# Mutating a minibinder against a PilT domain protein

The target is a PilT protein domain protein from Halorubraceae.

Target sequence: MSDGSAPVFDTSSLVAVLLDDDTPGLPVLFDGHVLDLTFYEAGNVLWKVHALQDRTSPEEHAEFVSLIPDLRREMVVHDLDEIGFEAVMDVATRTELTFYDAAYVVCAEDLETTLVTEDRELCEVDSTTVSTTRLRDLS

Starting minibinder sequence: SSPAESRRLAQLEVAERFRATVGRILEAVLNGEVGDLSEEDYEYAVRFNRRLYERLSELIRRLANAGEDDVPELNAIFNEQFLDYLRFRRRMRR

The two are predicted to dock like this:
């Protein structure tokens, strides 16, 4: 329960806050950390849910479309230069995570904070120093 | 613990952090640390952050004392306060 650094959110957890009713809600993202790619991936998910799956109303979609830029401006966005390409590759190789999952791990390790994810495989990796949690367990 | 209790605890932690940040913003504005604000923007920033700090303080008190049946309403109130904050930030960027 450290308050020294807010957690890192991957795309799965960010979109779950937006789309799923059984979450702590938008304010949990306050001061949260993400990667520069996270918002592109979130945009793709929101587009699929609306345009391909017809699972959001026009009003809901418009709300999400306006919200994403605000979240990007307020959250702490990290890029590959900050976290280090070699560090990410080393973690990916050692853990057999995807390169993107390894990037979230490195980000959370550098910040000495928790990685919030809904990806079961990422939650189950033993070979990192990062504590992972799901949104439902965040406190 | 129940989903509502877990959500209450998560919201309380975030609300306390958020209030602290609003307090730091208010102090920065009052101390002239926010750069060159017009008189209108200065007055708005002071008024907005003072009010939001008070609203968050009341929310924190209510969350601390909430039963499970109260949590959905309190979460909706918190979401609205967060959206108000985002609108404030958007205005100040203009």

Every structure and binding outcome described here comes from prediction, and none has been measured.

## F18I/L86H

Binder F18, in helix 1, rests against target F30, while binder L86, in helix 3, lies against target D70 and E74. With both replaced, the variant is predicted to bind far worse than the starting design, which remains the baseline. No reliable binding arrangement emerges. Either the smaller side chain at 18 or the more polar one at 86 could weaken the packing.

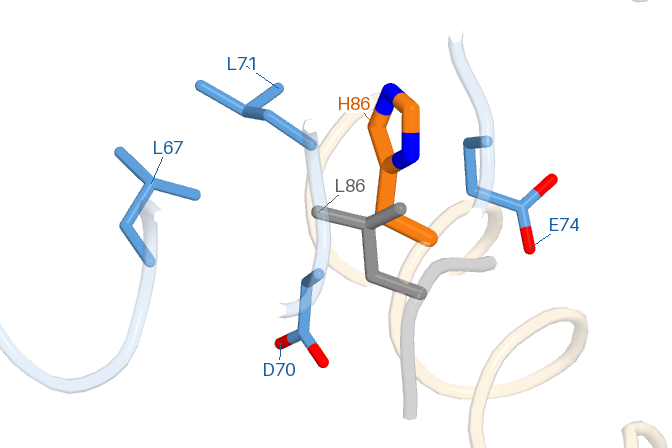
L86H beside target D70 and E74, with the old side chain in gray, the new one in orange and target residues in blue. In every panel, a dashed line is a polar contact in that particular model; some don't hold up in repeat predictions, and the text doesn't count them.

## F78R/R93K

In helix 3, F78 covers target P27, and R93 forms a salt bridge with target E74 while lying against the like-charged R73. Predicted affinity falls sharply, and the binder cannot be placed with confidence. Arginine is probably a poor substitute for an aromatic ring against nonpolar proline, although the shorter lysine may also contribute.

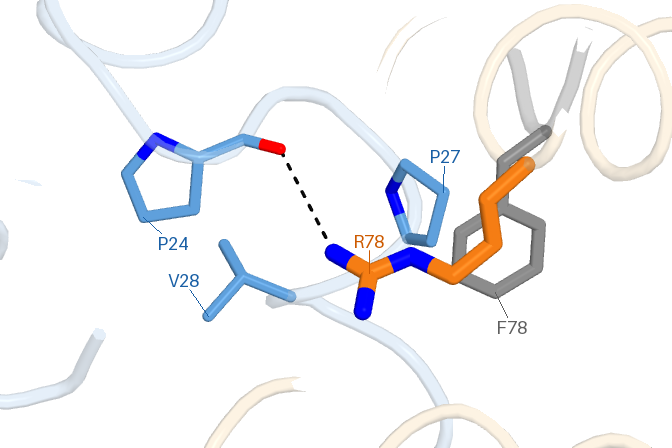
F78R with target P24, P27 and V28.

## S6N/F18L

Both mutations lie in helix 1, where S6 grazes target R136 and L138 and F18 contacts target F30. The modelled interface improves, and this variant becomes the baseline. N6 now meets target S139, L18 keeps the contact with F30, and binder R17 gains packing on that same ring. Position 18 evidently need not be aromatic, but the gain cannot be assigned to either mutation alone.

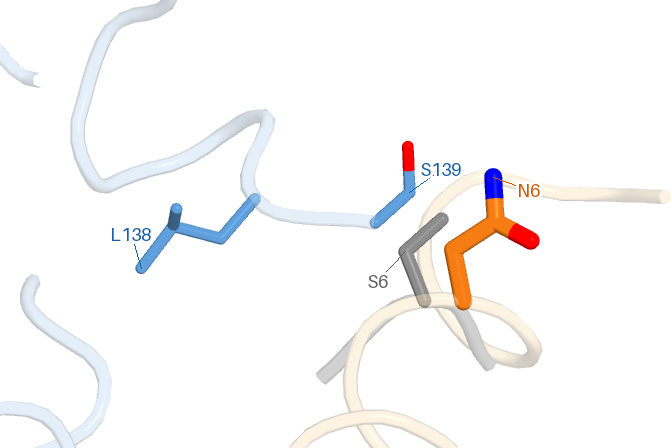
S6N near target L138 and S139.

## E13Q/F82Y

E13, in helix 1, touches target S2 and sits near the like-charged D3. F82, in helix 3, nestles among target L26, P27 and F30. The pair is predicted to destabilize the complex greatly, leaving no dependable pose. Removing a charge repulsion should be harmless, so the likelier cause is the tyrosine hydroxyl entering a nonpolar cluster, though neither change is tested alone.

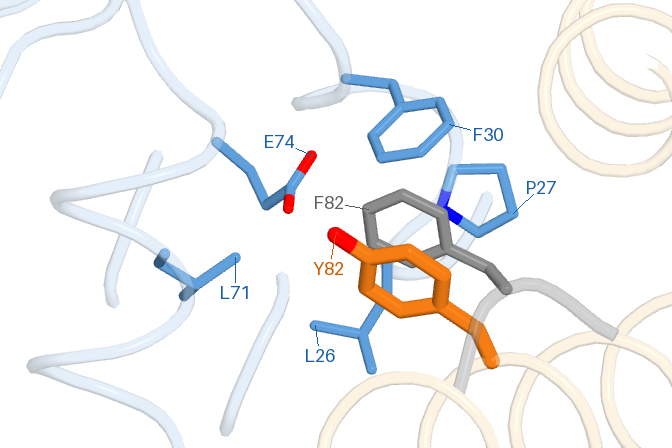
F82Y among target L26, P27 and F30.

## R7F

R7, in helix 1, forms a salt bridge with target D22 in the starting design, but in the baseline it only brushes target R136 and L138. With phenylalanine here, the binder is predicted to bind more tightly, and the mutation is kept. F7 packs against target D22, T23, P24 and R136, and binder N6 gains a hydrogen bond to the R136 backbone. The flat ring probably fills the space between the target's P24 loop and its C-terminal end, without bringing a positive charge close to R136.

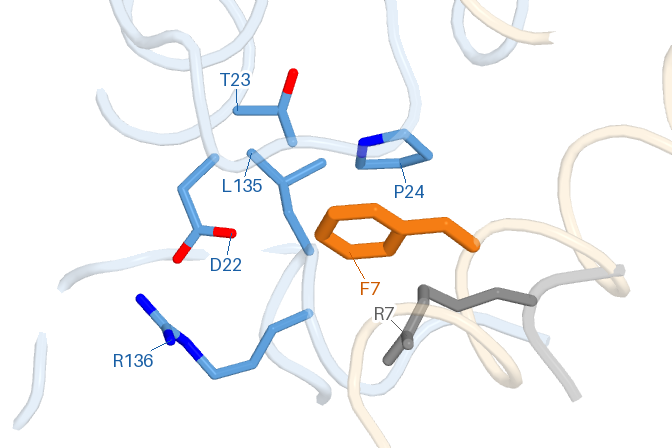
R7F with target D22, T23, P24 and R136.

## R17L

R17, in helix 1, hydrogen-bonds to the backbone of target F30, lies against that residue and forms a salt bridge with target D31. The leucine variant is predicted to bind far more weakly, and no convincing complex forms. Leucine offers nonpolar surface but neither a charge nor a side-chain hydrogen bond, which suggests that arginine's polar contacts or its reach matter here.

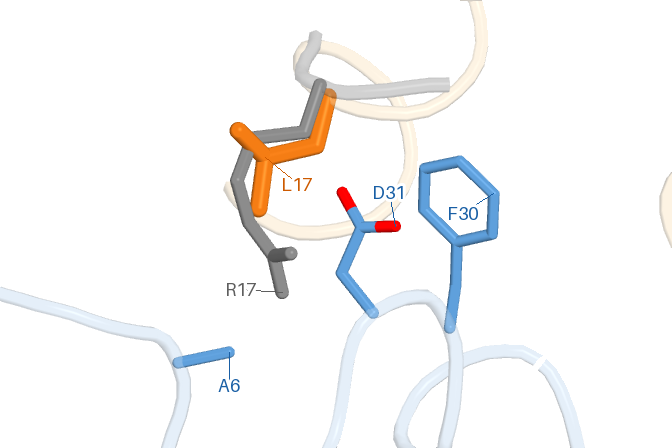
R17L beside target F30 and D31.

## R17K/N79Y

This variant changes R17, the partner of target F30 and D31, together with N79 in helix 3, which hydrogen-bonds to the backbone of target L26. The modelled interface deteriorates severely, and the binder's position becomes uncertain. Lysine keeps the charge but lacks arginine's hydrogen-bonding geometry, and tyrosine is much bulkier than asparagine, so either backbone contact could be disrupted.

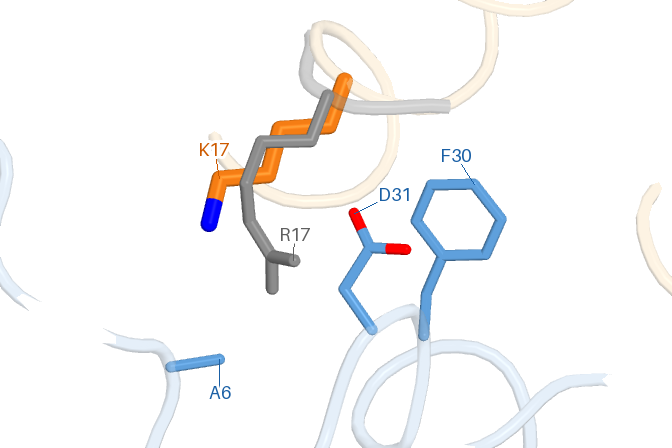
R17K with target A6, F30 and D31.

## Q11S/L18I

In helix 1, Q11 donates a hydrogen bond to the backbone of target P24, and L18 contacts target F30. Predicted affinity rises, and both mutations join the baseline. S11 scarcely reaches P24, while I18 stays against F30. In helix 3, N79 gains packing on target L26 and F82 loses contact with target L71. A small resettling of the helices may be responsible, but the contacts do not clearly explain the gain. The tolerance of I18 here hints that L86H is the liability in F18I/L86H, although the backgrounds differ.

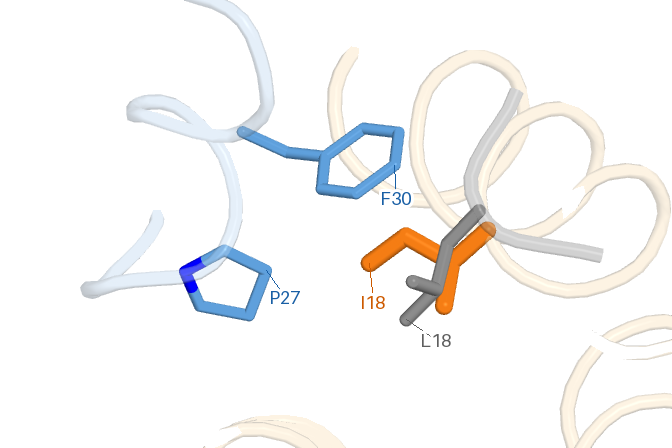
L18I next to target P27 and F30.

## A10N/L86Y

A10, in helix 1, sits against target L138, and L86 lies along target D70 and E74. The double mutant is predicted to bind much worse, with no trustworthy pose to inspect. Both replacements are larger and more polar, so crowding or burial of a polar group at either site is plausible.

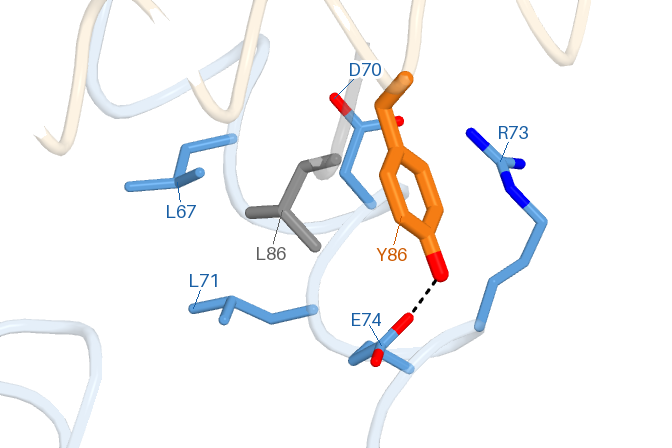
L86Y by target L67, D70, L71 and E74.

## N6S/N75D

Binder N6 hydrogen-bonds to the backbone of target R136, whereas N75, in helix 3, makes only glancing contact with target P24. Predicted affinity falls steeply. S6 loses the hydrogen bond and merely grazes target L138, and D75 has no consistent partner. Binder A10 also leaves L138, and binder R93 loses a salt bridge that it makes with target D70 in the baseline. Serine may be too short to secure this end of helix 1, though the new charge at 75 could also be costly near an acidic target.

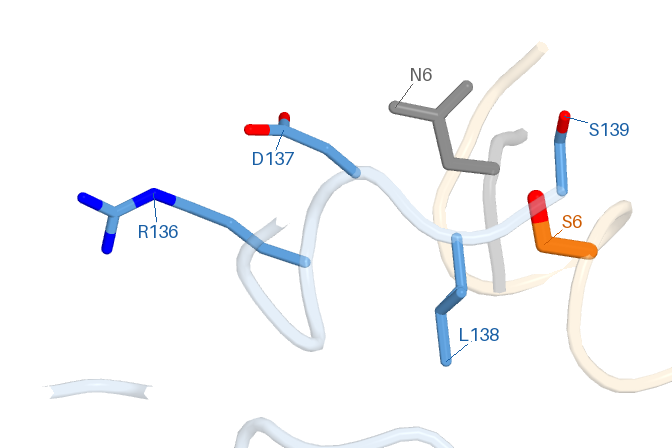
N6S alongside target R136 and L138.

## N6M/R90Y

Here N6, bonded to the target R136 backbone, is replaced along with R90, a helix 3 residue that pairs with target D70. Together the mutations are predicted to destabilize the complex severely, and no clear binding mode remains. Methionine cannot reproduce the amide's hydrogen bond, nor tyrosine the salt bridge, and either loss might account for the result.

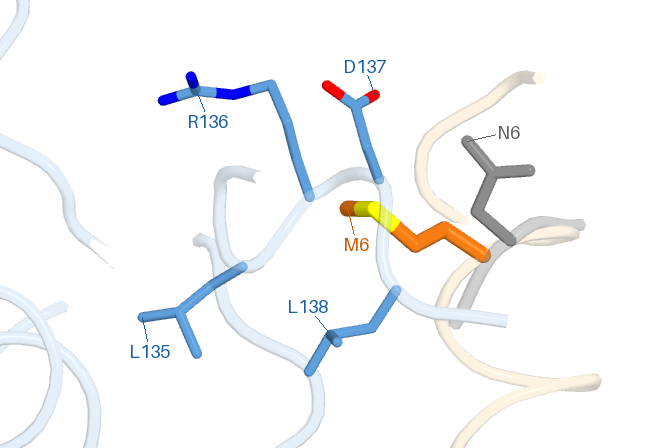
N6M near target L135, R136 and L138.

## F7W/L86F

Binder F7 spans target D22, T23, P24 and R136, and binder L86 meets target D70 and E74. Enlarging both gives a variant predicted to bind much more weakly. The binder shifts, leaving W7 in contact with P24 alone, while F86 adds target L67 and L71 to its neighbours. Binder N79 loses its packing on target L26, and R93 its salt bridges to target D70 and E74. The extra bulk seems to win local contact at the expense of the overall fit.

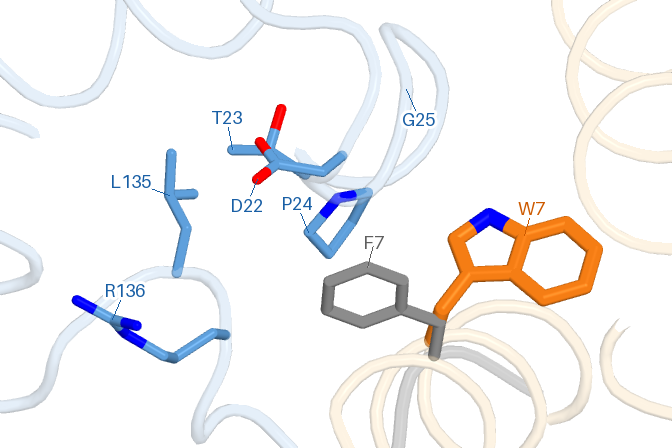
F7W with target D22, T23, P24 and R136.

## F7M

Only F7 changes, at its site between the target's D22–P24 loop and R136. The variant is predicted to bind worse, and phenylalanine stays. M7 keeps the loop contacts but no longer touches R136, suggesting that a flexible chain bridges the two target segments less well than a rigid ring.

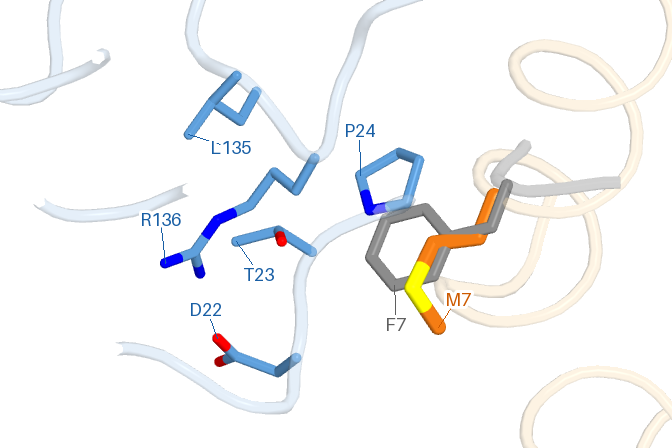
F7M beside target D22, T23, P24 and R136.

## A10M/R89Y

Binder A10 contacts target L138, and R89, in helix 3, lies along target E74 and forms a salt bridge with it. A large fall in predicted affinity follows, and the binder has no well-defined placement. Methionine may overfill a space suited to alanine, and tyrosine gives up a charge pair, but the two effects cannot be separated.

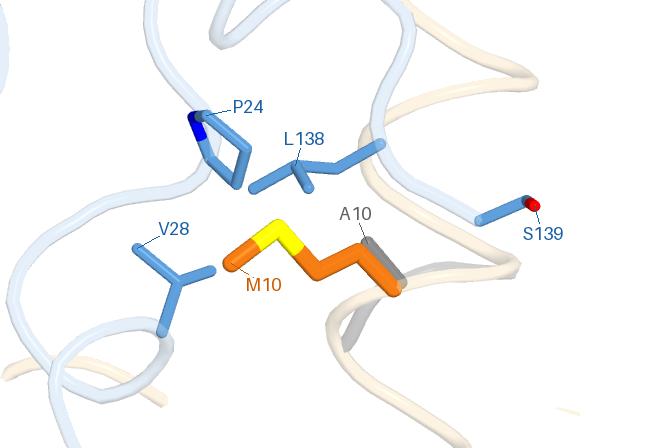
A10M among target P24, V28 and L138.

## F78W/R93L

Binder F78 rests on target P27. Binder R93 forms salt bridges with target D70 and E74 and touches target R73. The modelled interface deteriorates greatly. W78 still contacts P27 and L93 still contacts R73, but the salt bridges are gone. Binder F7, A10 and N79 also lose their packing on target R136, L138 and L26, respectively. Attraction to the acids probably outweighs any repulsion from R73, although the larger ring at 78 could also loosen the fit.

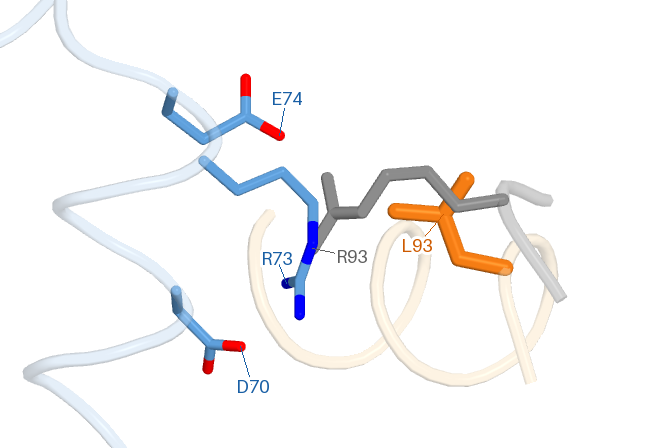
R93L with target D70, R73 and E74.

## F7L/I18L

In helix 1, F7 touches the target's D22–P24 loop and R136, and I18 touches target F30. With leucine at both positions, the binder is predicted to bind far worse. L7 retains only P24, whereas L18 still meets F30. Because an earlier baseline accommodates L18, the reduced packing at position 7 is the likelier cause.

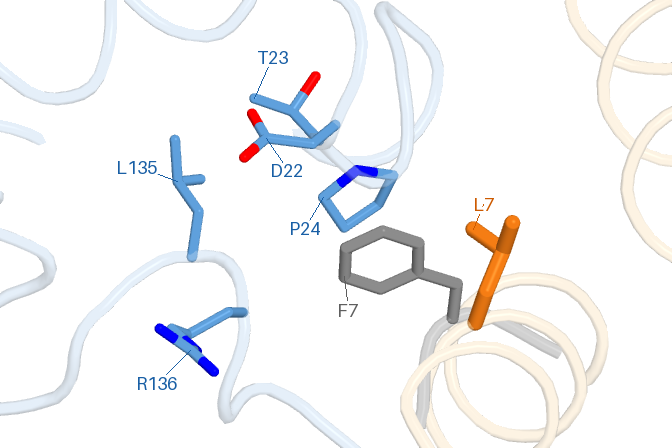
F7L near target D22, T23, P24 and R136.

## N79S

Binder N79 both lies against target L26 and hydrogen-bonds to its backbone. This single mutation is predicted to destabilize the complex strongly. S79 only skims target G25, L26 and P27. Farther along helix 3, L86 and R93 lose their packing and salt bridge, respectively, with target D70, and R90 comes near the like-charged target R73. Serine appears too short to make a bond that helps hold the whole helix in position.

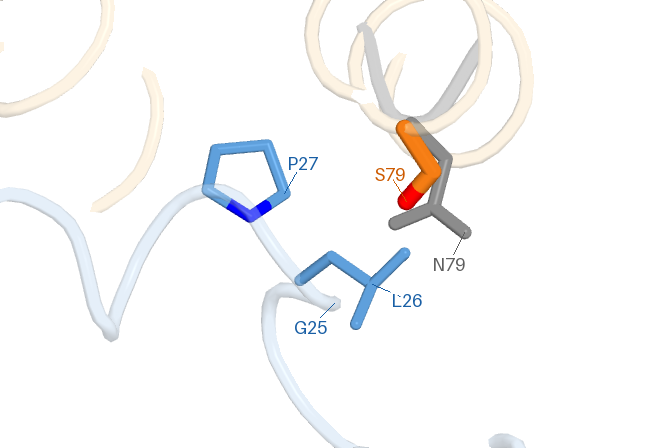
N79S next to target G25, L26 and P27.

## S6N/R7F/Q11S/F18I

The best design overall is the baseline established by Q11S/L18I, which also carries S6N and R7F. It is predicted to bind far better than the starting design, and its interface is modelled with confidence.

Final sequence: SSPAENFRLASLEVAERIRATVGRILEAVLNGEVGDLSEEDYEYAVRFNRRLYERLSELIRRLANAGEDDVPELNAIFNEQFLDYLRFRRRMRR

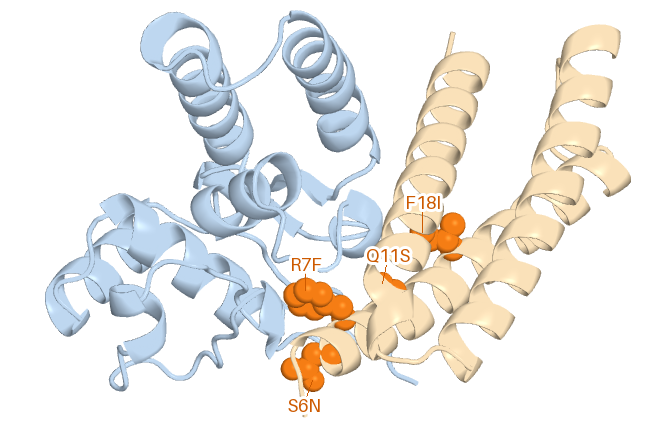
The final complex, with the target in pale blue, the binder in pale orange and side chains that differ from the start as orange spheres.

The predictions favor a binder that covers target L26, P27 and F30 with largely nonpolar side chains: V14, I18 and T21 from helix 1, and F78, F82, L83 and Y85 from helix 3. An aliphatic residue suffices at 18. At position 7, phenylalanine is the preferred residue among those tried, apparently because it reaches both the target's P24 loop and R136.

Around this core, the models favor hydrogen bonds from binder N6, R17 and N79 to the target backbone at R136, F30 and L26, respectively, with single mutations supporting the importance of R17 and N79. They also favor keeping arginines at binder positions 89, 90 and 93, opposite target D70 and E74.

The clearest changes to avoid are shortening N79, making position 17 nonpolar and exchanging the F7 ring for methionine. With less certainty, since the evidence comes from paired mutations, the predictions also disfavor removing the helix 3 arginines that face these acids, or adding bulk or polarity at binder positions 10, 78, 82 and 86.